# Binding the helix and strand edge of GpW

The target, GpW protein from Alphaproteobacteria, poses a mixed chemical problem. An exposed strand offers backbone hydrogen bonds, while the neighboring helix sets charged side chains among nonpolar ones. A minibinder must complement both surfaces in one pose.

Target sequence: MAYSASDLEGFRDALLKARFNGLRTVEYDGQSVTYKSDAELERALGDVERRLAKAQGTGPTRQVRVSTSKGL

Starting binder: GPPAWLISAYAEPLPGTGILRAVLVLYRPGEPASSPRAIRLIMDFRSAREAELVIRLFESILRDEPPERLSPEARRSFEEAIRRLRAFRAANQ

Folding the sequences together gives this model.
Amino acid sequence: MAYSASDLEGFRDALLKARFNGLRTVEYDGQSVTYKSDAELERALGDVERRLAKAQGTGPTRQVRVSTSKGL
Amino acid sequence: GPPAWLISAYAEPLPGTGILRAVLVLYRPGEPASSPRAIRLIMDFRSAREAELVIRLFESILRDEPPERLSPEARRSFEEAIRRLRAFRAANQ
């Protein structure tokens, strides 16, 4: 299911604020994801930023590698 | 234009656990902060050090966020949450 750019901006805002405190759980629309490490949070934030850039038409060129999603 | 996301917060003890739950709420204009469509950042902790980090976060939001993101009701909720966080920090030092 695709998130709107506005949804992605909200998620980015929440994840950036979680980064400051090392926060554990983000809840949206009956779904929750708990981030148990800074690495998990940073991966999620990177994914949201890539999706937002793509939704806005400014996404970076993807290099050859495999990436995995961490929720949201 | 108007902000896509308004911001509020609260803090509440989890009864019988020694845990304080601090919650930052991002919600849509025209929807209540309790909406299932709100984004909730939930921070559960037991230590004064963690309380201090959350106090700094909430104070930075009150200081730095555009005023149109924070209703008068939300500002009061932030201030009450900060008071509870400070009391919790003092009790757990």

All structures and binding effects here are computed predictions, not experimental findings.

In the starting complex, the binder's third strand pairs with target T25 and E27. Binder I7, L24, L41 and I61 surround target K17, and binder R28, E65 and R69 form salt bridges with target D7, K17 and D13, respectively. Every substitution is in the binder, and each mutant is compared with its parent, the best design so far.

## The sheet face and its surroundings

I to L at position 7 likely leaves complex formation about unchanged. In the first strand, isoleucine rests against target K17, whereas leucine only grazes target D13. Their equal size and similar hydrophobicity may explain the tolerance. The parent stays.

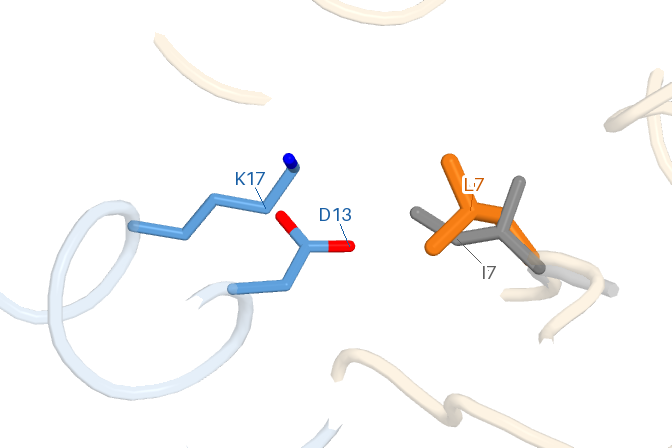
I to L at position 7 near target D13 and K17, with the old side chain gray, the new one orange and target residues blue. These views use one predicted model apiece and draw its polar contacts as dashes; a bond that most other predictions lack is treated as absent in the text.

With L to A at position 26, A to R at 38, L to Y at 41 and V to L at 54, the mutant likely ranks far below the parent as a binder. Binder L26 originally covers target G10, D13 and A14, and L41 meets target K17 and A18; the other two are peripheral. No reliable pose emerges. Lost packing at 26 or crowding at 41 is plausible, but the effects cannot be separated.

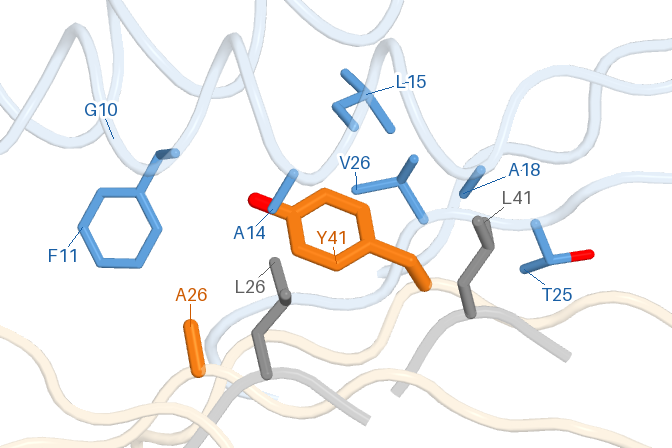
L to Y at position 41 and L to A at 26, with target G10, A14, A18 and V26.

The mutant with M to I at position 43 is dropped, with much weaker predicted binding. This third-strand methionine only brushes target N21 and L23, and the mutant's placement is uncertain. Such light contacts do not explain the loss.

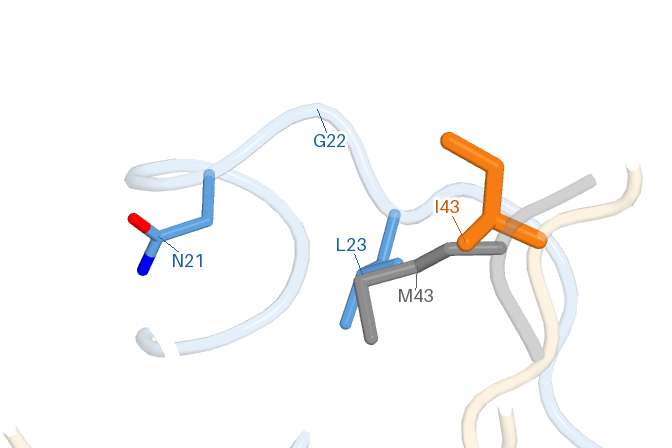
M to I at position 43 beside target N21, G22 and L23.

Once P to H at position 36, A to N at 38, R to Y at 40 and E to Y at 65 are introduced, the binder is expected to hold far more loosely. Parent P36 and R40 make backbone hydrogen bonds with target D29 and E27. The mutant has no dependable pose, and losing the charge that pairs binder E65 with target K17 is one of several possible causes.

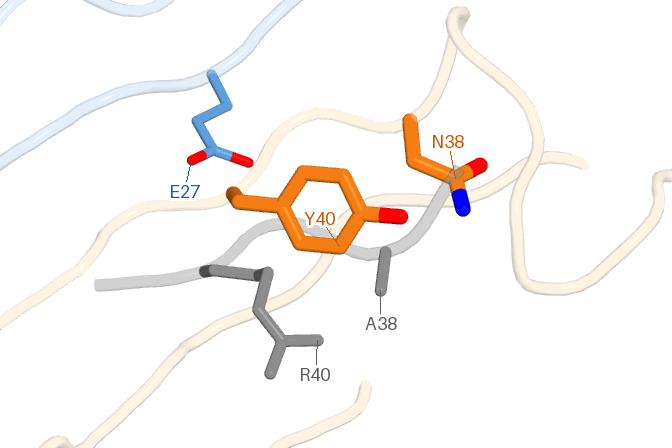
R to Y at position 40 and A to N at 38, near target E27.

Together, L to P at position 41, L to Y at 53, L to P at 57 and I to W at 61 likely disfavor complex formation. The original residues face the target between K17 and N21; the new contacts are uncertain. Proline lacks a backbone NH and could disturb both the binder's third strand and its first helix.

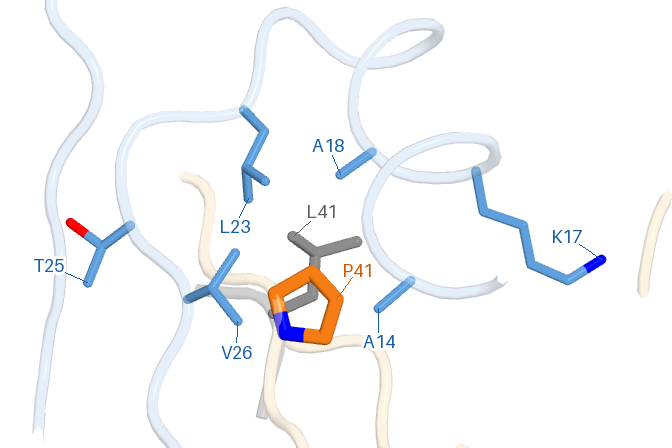
L to P at position 41 among target K17, A18, L23 and V26.

With L to V at position 26, the mutant likely ranks below the parent. Leucine reaches from the second strand to target G10, D13 and A14. Glycine and alanine leave a shallow patch on that helix, which the shorter valine may fail to reach, though no trustworthy pose confirms this.

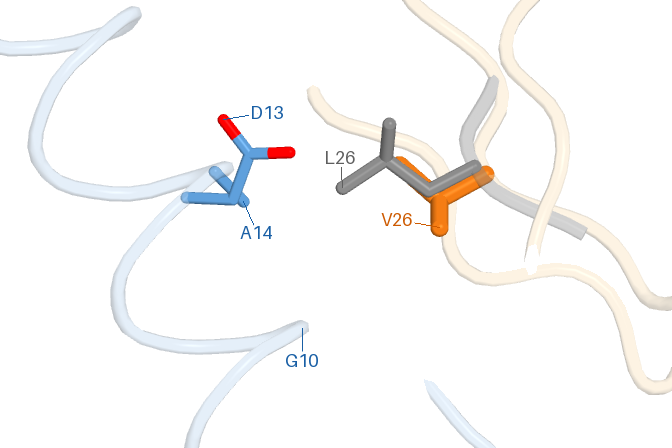
L to V at position 26, laid onto the parent's pose beside target G10, D13 and A14.

## The pairing strand

The mutant with R to N at position 40 is set aside, as it is predicted to bind far worse. Arginine lies along target E27 and pairs with its backbone. Asparagine gives no clear pose, perhaps because it lacks the length and positive charge that suit a neighboring glutamate.

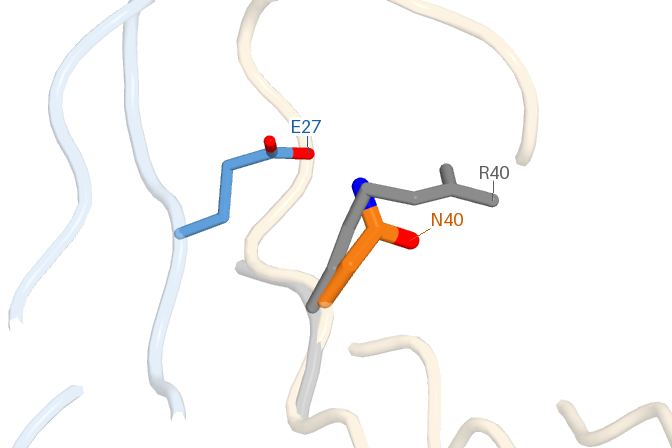
R to N at position 40, overlaid on the parent's pose near target E27.

Once L to W at position 41 is made, modelled binding is much looser. Leucine fits against target K17 and A18, while the tryptophan mutant cannot be placed reliably. The large indole probably needs more room than the junction of the target's helix and strand allows.

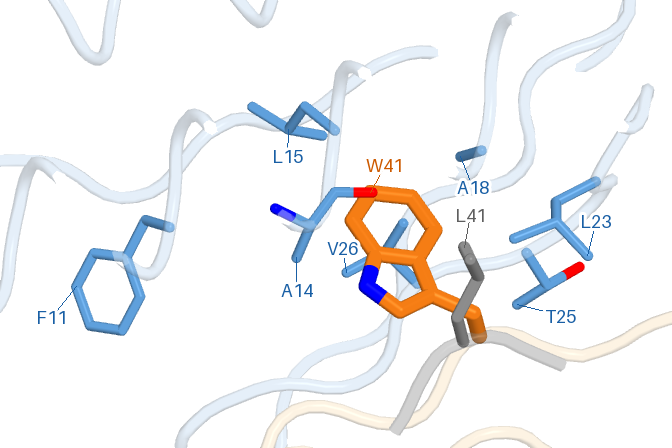
L to W at position 41 among target F11, L15, A18, L23 and V26.

I to K at position 39 likely disfavors complex formation strongly. Isoleucine nestles against target G10, F11 and Y28. The mutant's pose is unresolved, but burying a lysine charge in this largely aromatic patch would presumably be costly.

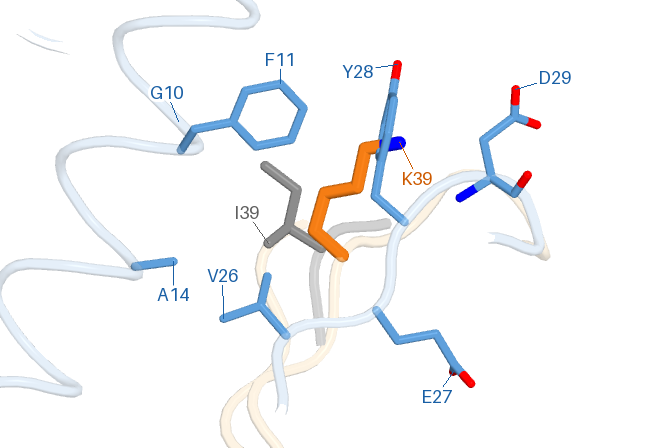
I to K at position 39, placed on the parent's pose near target G10, F11 and Y28.

With I to L at position 7, R to N at 37, L to A at 41 and M to K at 43, the mutant likely ranks far above the parent, and it becomes the new parent. Binder L7 keeps the contact with target K17, and N37 still skims target Y28. Binder A41 meets target L23 instead of K17 and A18. Binder K43 donates a hydrogen bond to the backbone of target N21 and lies across G22 and L23.

Elsewhere, binder I42 gains a backbone hydrogen bond with target R24, and binder L57 settles against target L23. The small alanine may let the target loop approach while lysine secures it, although no single substitution can be credited.

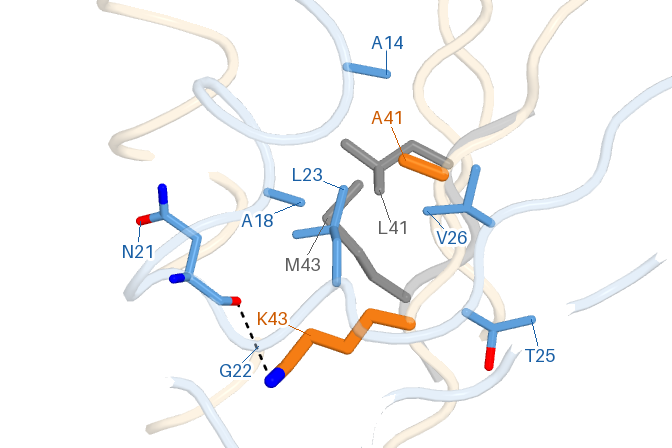
L to A at position 41 and M to K at 43, with target A18, N21, G22 and L23.

The mutant with A to L at position 41, K to G at 43, F to P at 45 and R to E at 84 is discarded, with far weaker computed binding. Leucine touches target L15, A18 and V26 as well as L23, but glycine loses lysine's hydrogen bond and most of its packing. Positions 45 and 84 make no steady contact before or after, so any effect there may act through the fold. Extra contacts at one position do not guarantee a better complex.

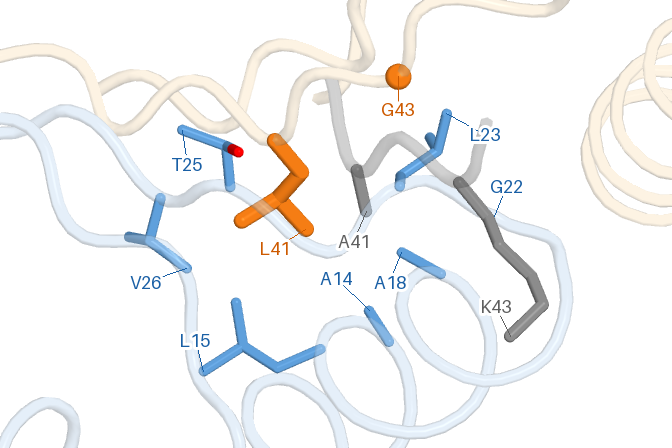
A to L at position 41 and K to G at 43, with target L15, A18, G22, L23 and V26.

After I to N at position 42, the binder is predicted to hold more loosely. Asparagine preserves the backbone bonds to target R24 and T25 and the packing against T25. Contact with target E27 disappears, as does the bond between binder P36 and target D29, suggesting that one end of the strand pairing loosens.

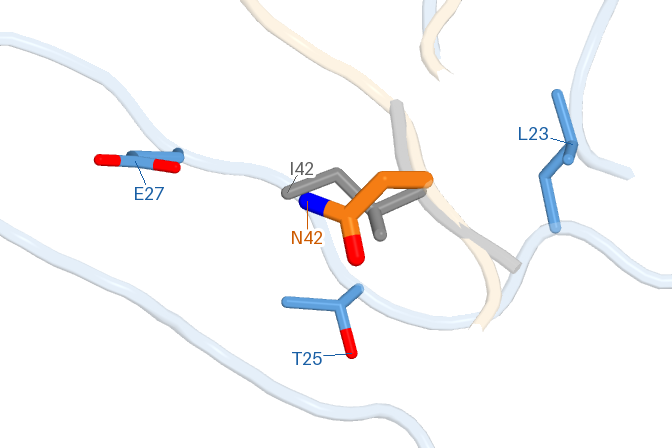
I to N at position 42 beside target L23, T25 and E27.

I to V at position 42 likely impairs complex formation severely, and no reliable pose remains. Isoleucine's full shape may be needed to span target T25 and E27. The contacts do not explain why the chemically closer valine fares worse than asparagine.

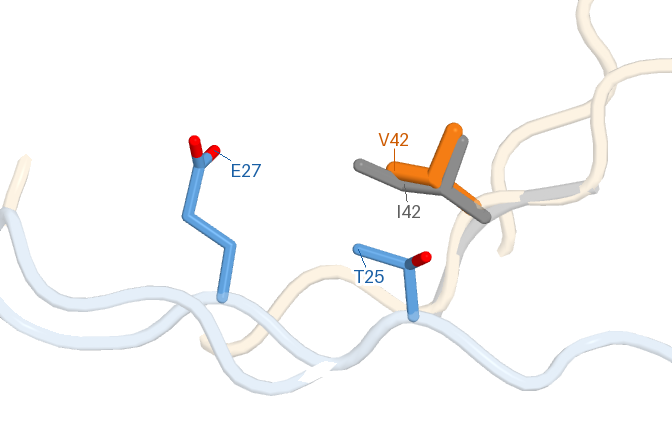
I to V at position 42, superposed on the parent's pose beside target T25 and E27.

## Around target K17 and Y28

With L to Q at position 24, the mutant likely ranks far below the parent. Both side chains reach from the second strand to target K17, so the difference is probably chemical. Leucine suits the lysine's hydrocarbon stem, whereas a buried amide gives up hydrogen bonds to water.

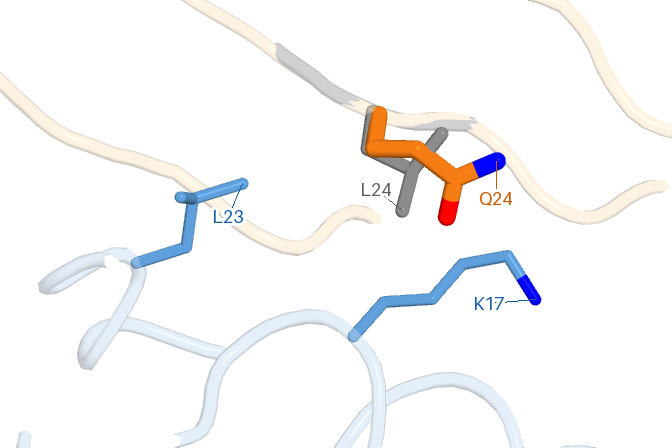
L to Q at position 24 near target K17 and L23.

The mutant with L to M at position 7 is dropped, with much poorer expected binding. Leucine leans on target K17, while methionine yields no convincing pose. Since isoleucine and leucine perform alike, this position may prefer a branched side chain to a flexible one.

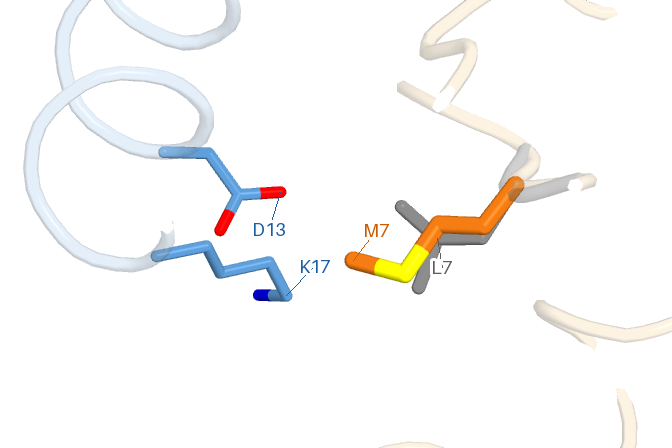
L to M at position 7, laid onto the parent's pose near target D13 and K17.

Once N to R at position 37 is made, the binder is predicted to bind more tightly, and this return to the starting residue is kept. Both loop residues only brush target Y28, so direct contacts do not explain the gain.

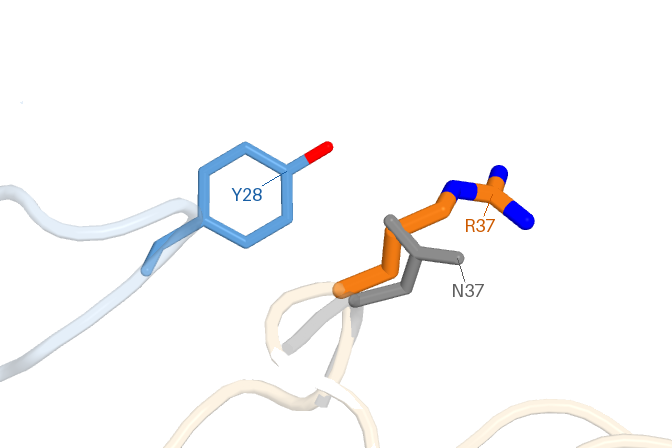
N to R at position 37 beside target Y28.

## The whole interface

This last mutant is the best design, with far better predicted binding than the start. It carries I to L at position 7, L to A at 41 and M to K at 43.

Final binder: GPPAWLLSAYAEPLPGTGILRAVLVLYRPGEPASSPRAIRAIKDFRSAREAELVIRLFESILRDEPPERLSPEARRSFEEAIRRLRAFRAANQ

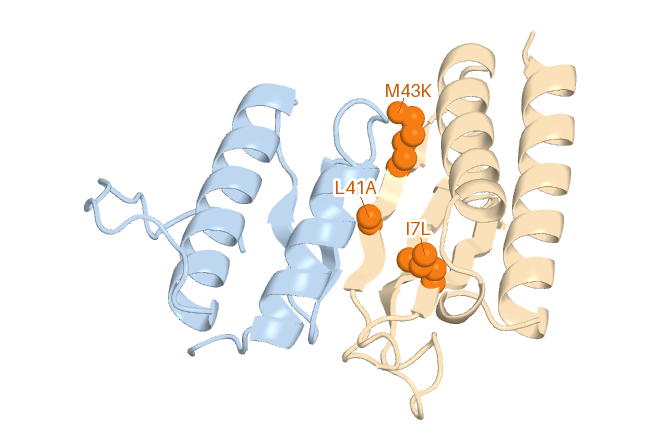
The final complex, with the target pale blue, the binder pale orange and side chains that differ from the start as orange spheres.

The predictions favor a binder that pairs with the target's strand edge through the backbones of P36, R40 and I42. Arginine at 40 complements target E27, and isoleucine at 42 spans target T25 and E27. Beside target L23, they favor a small residue at 41 combined with lysine at 43, and they prefer arginine to asparagine at loop position 37.

Against the target helix, they favor branched nonpolar side chains: positions 7 and 24 on target K17, leucine at 26 over target G10 and A14, and isoleucine at 39 against target F11, with salt bridges around them. The changes to avoid are bulk at 41, polar or charged groups at 24 and 39, shorter or smaller side chains at 26, 40 and 42, methionine at 7 and isoleucine at 43.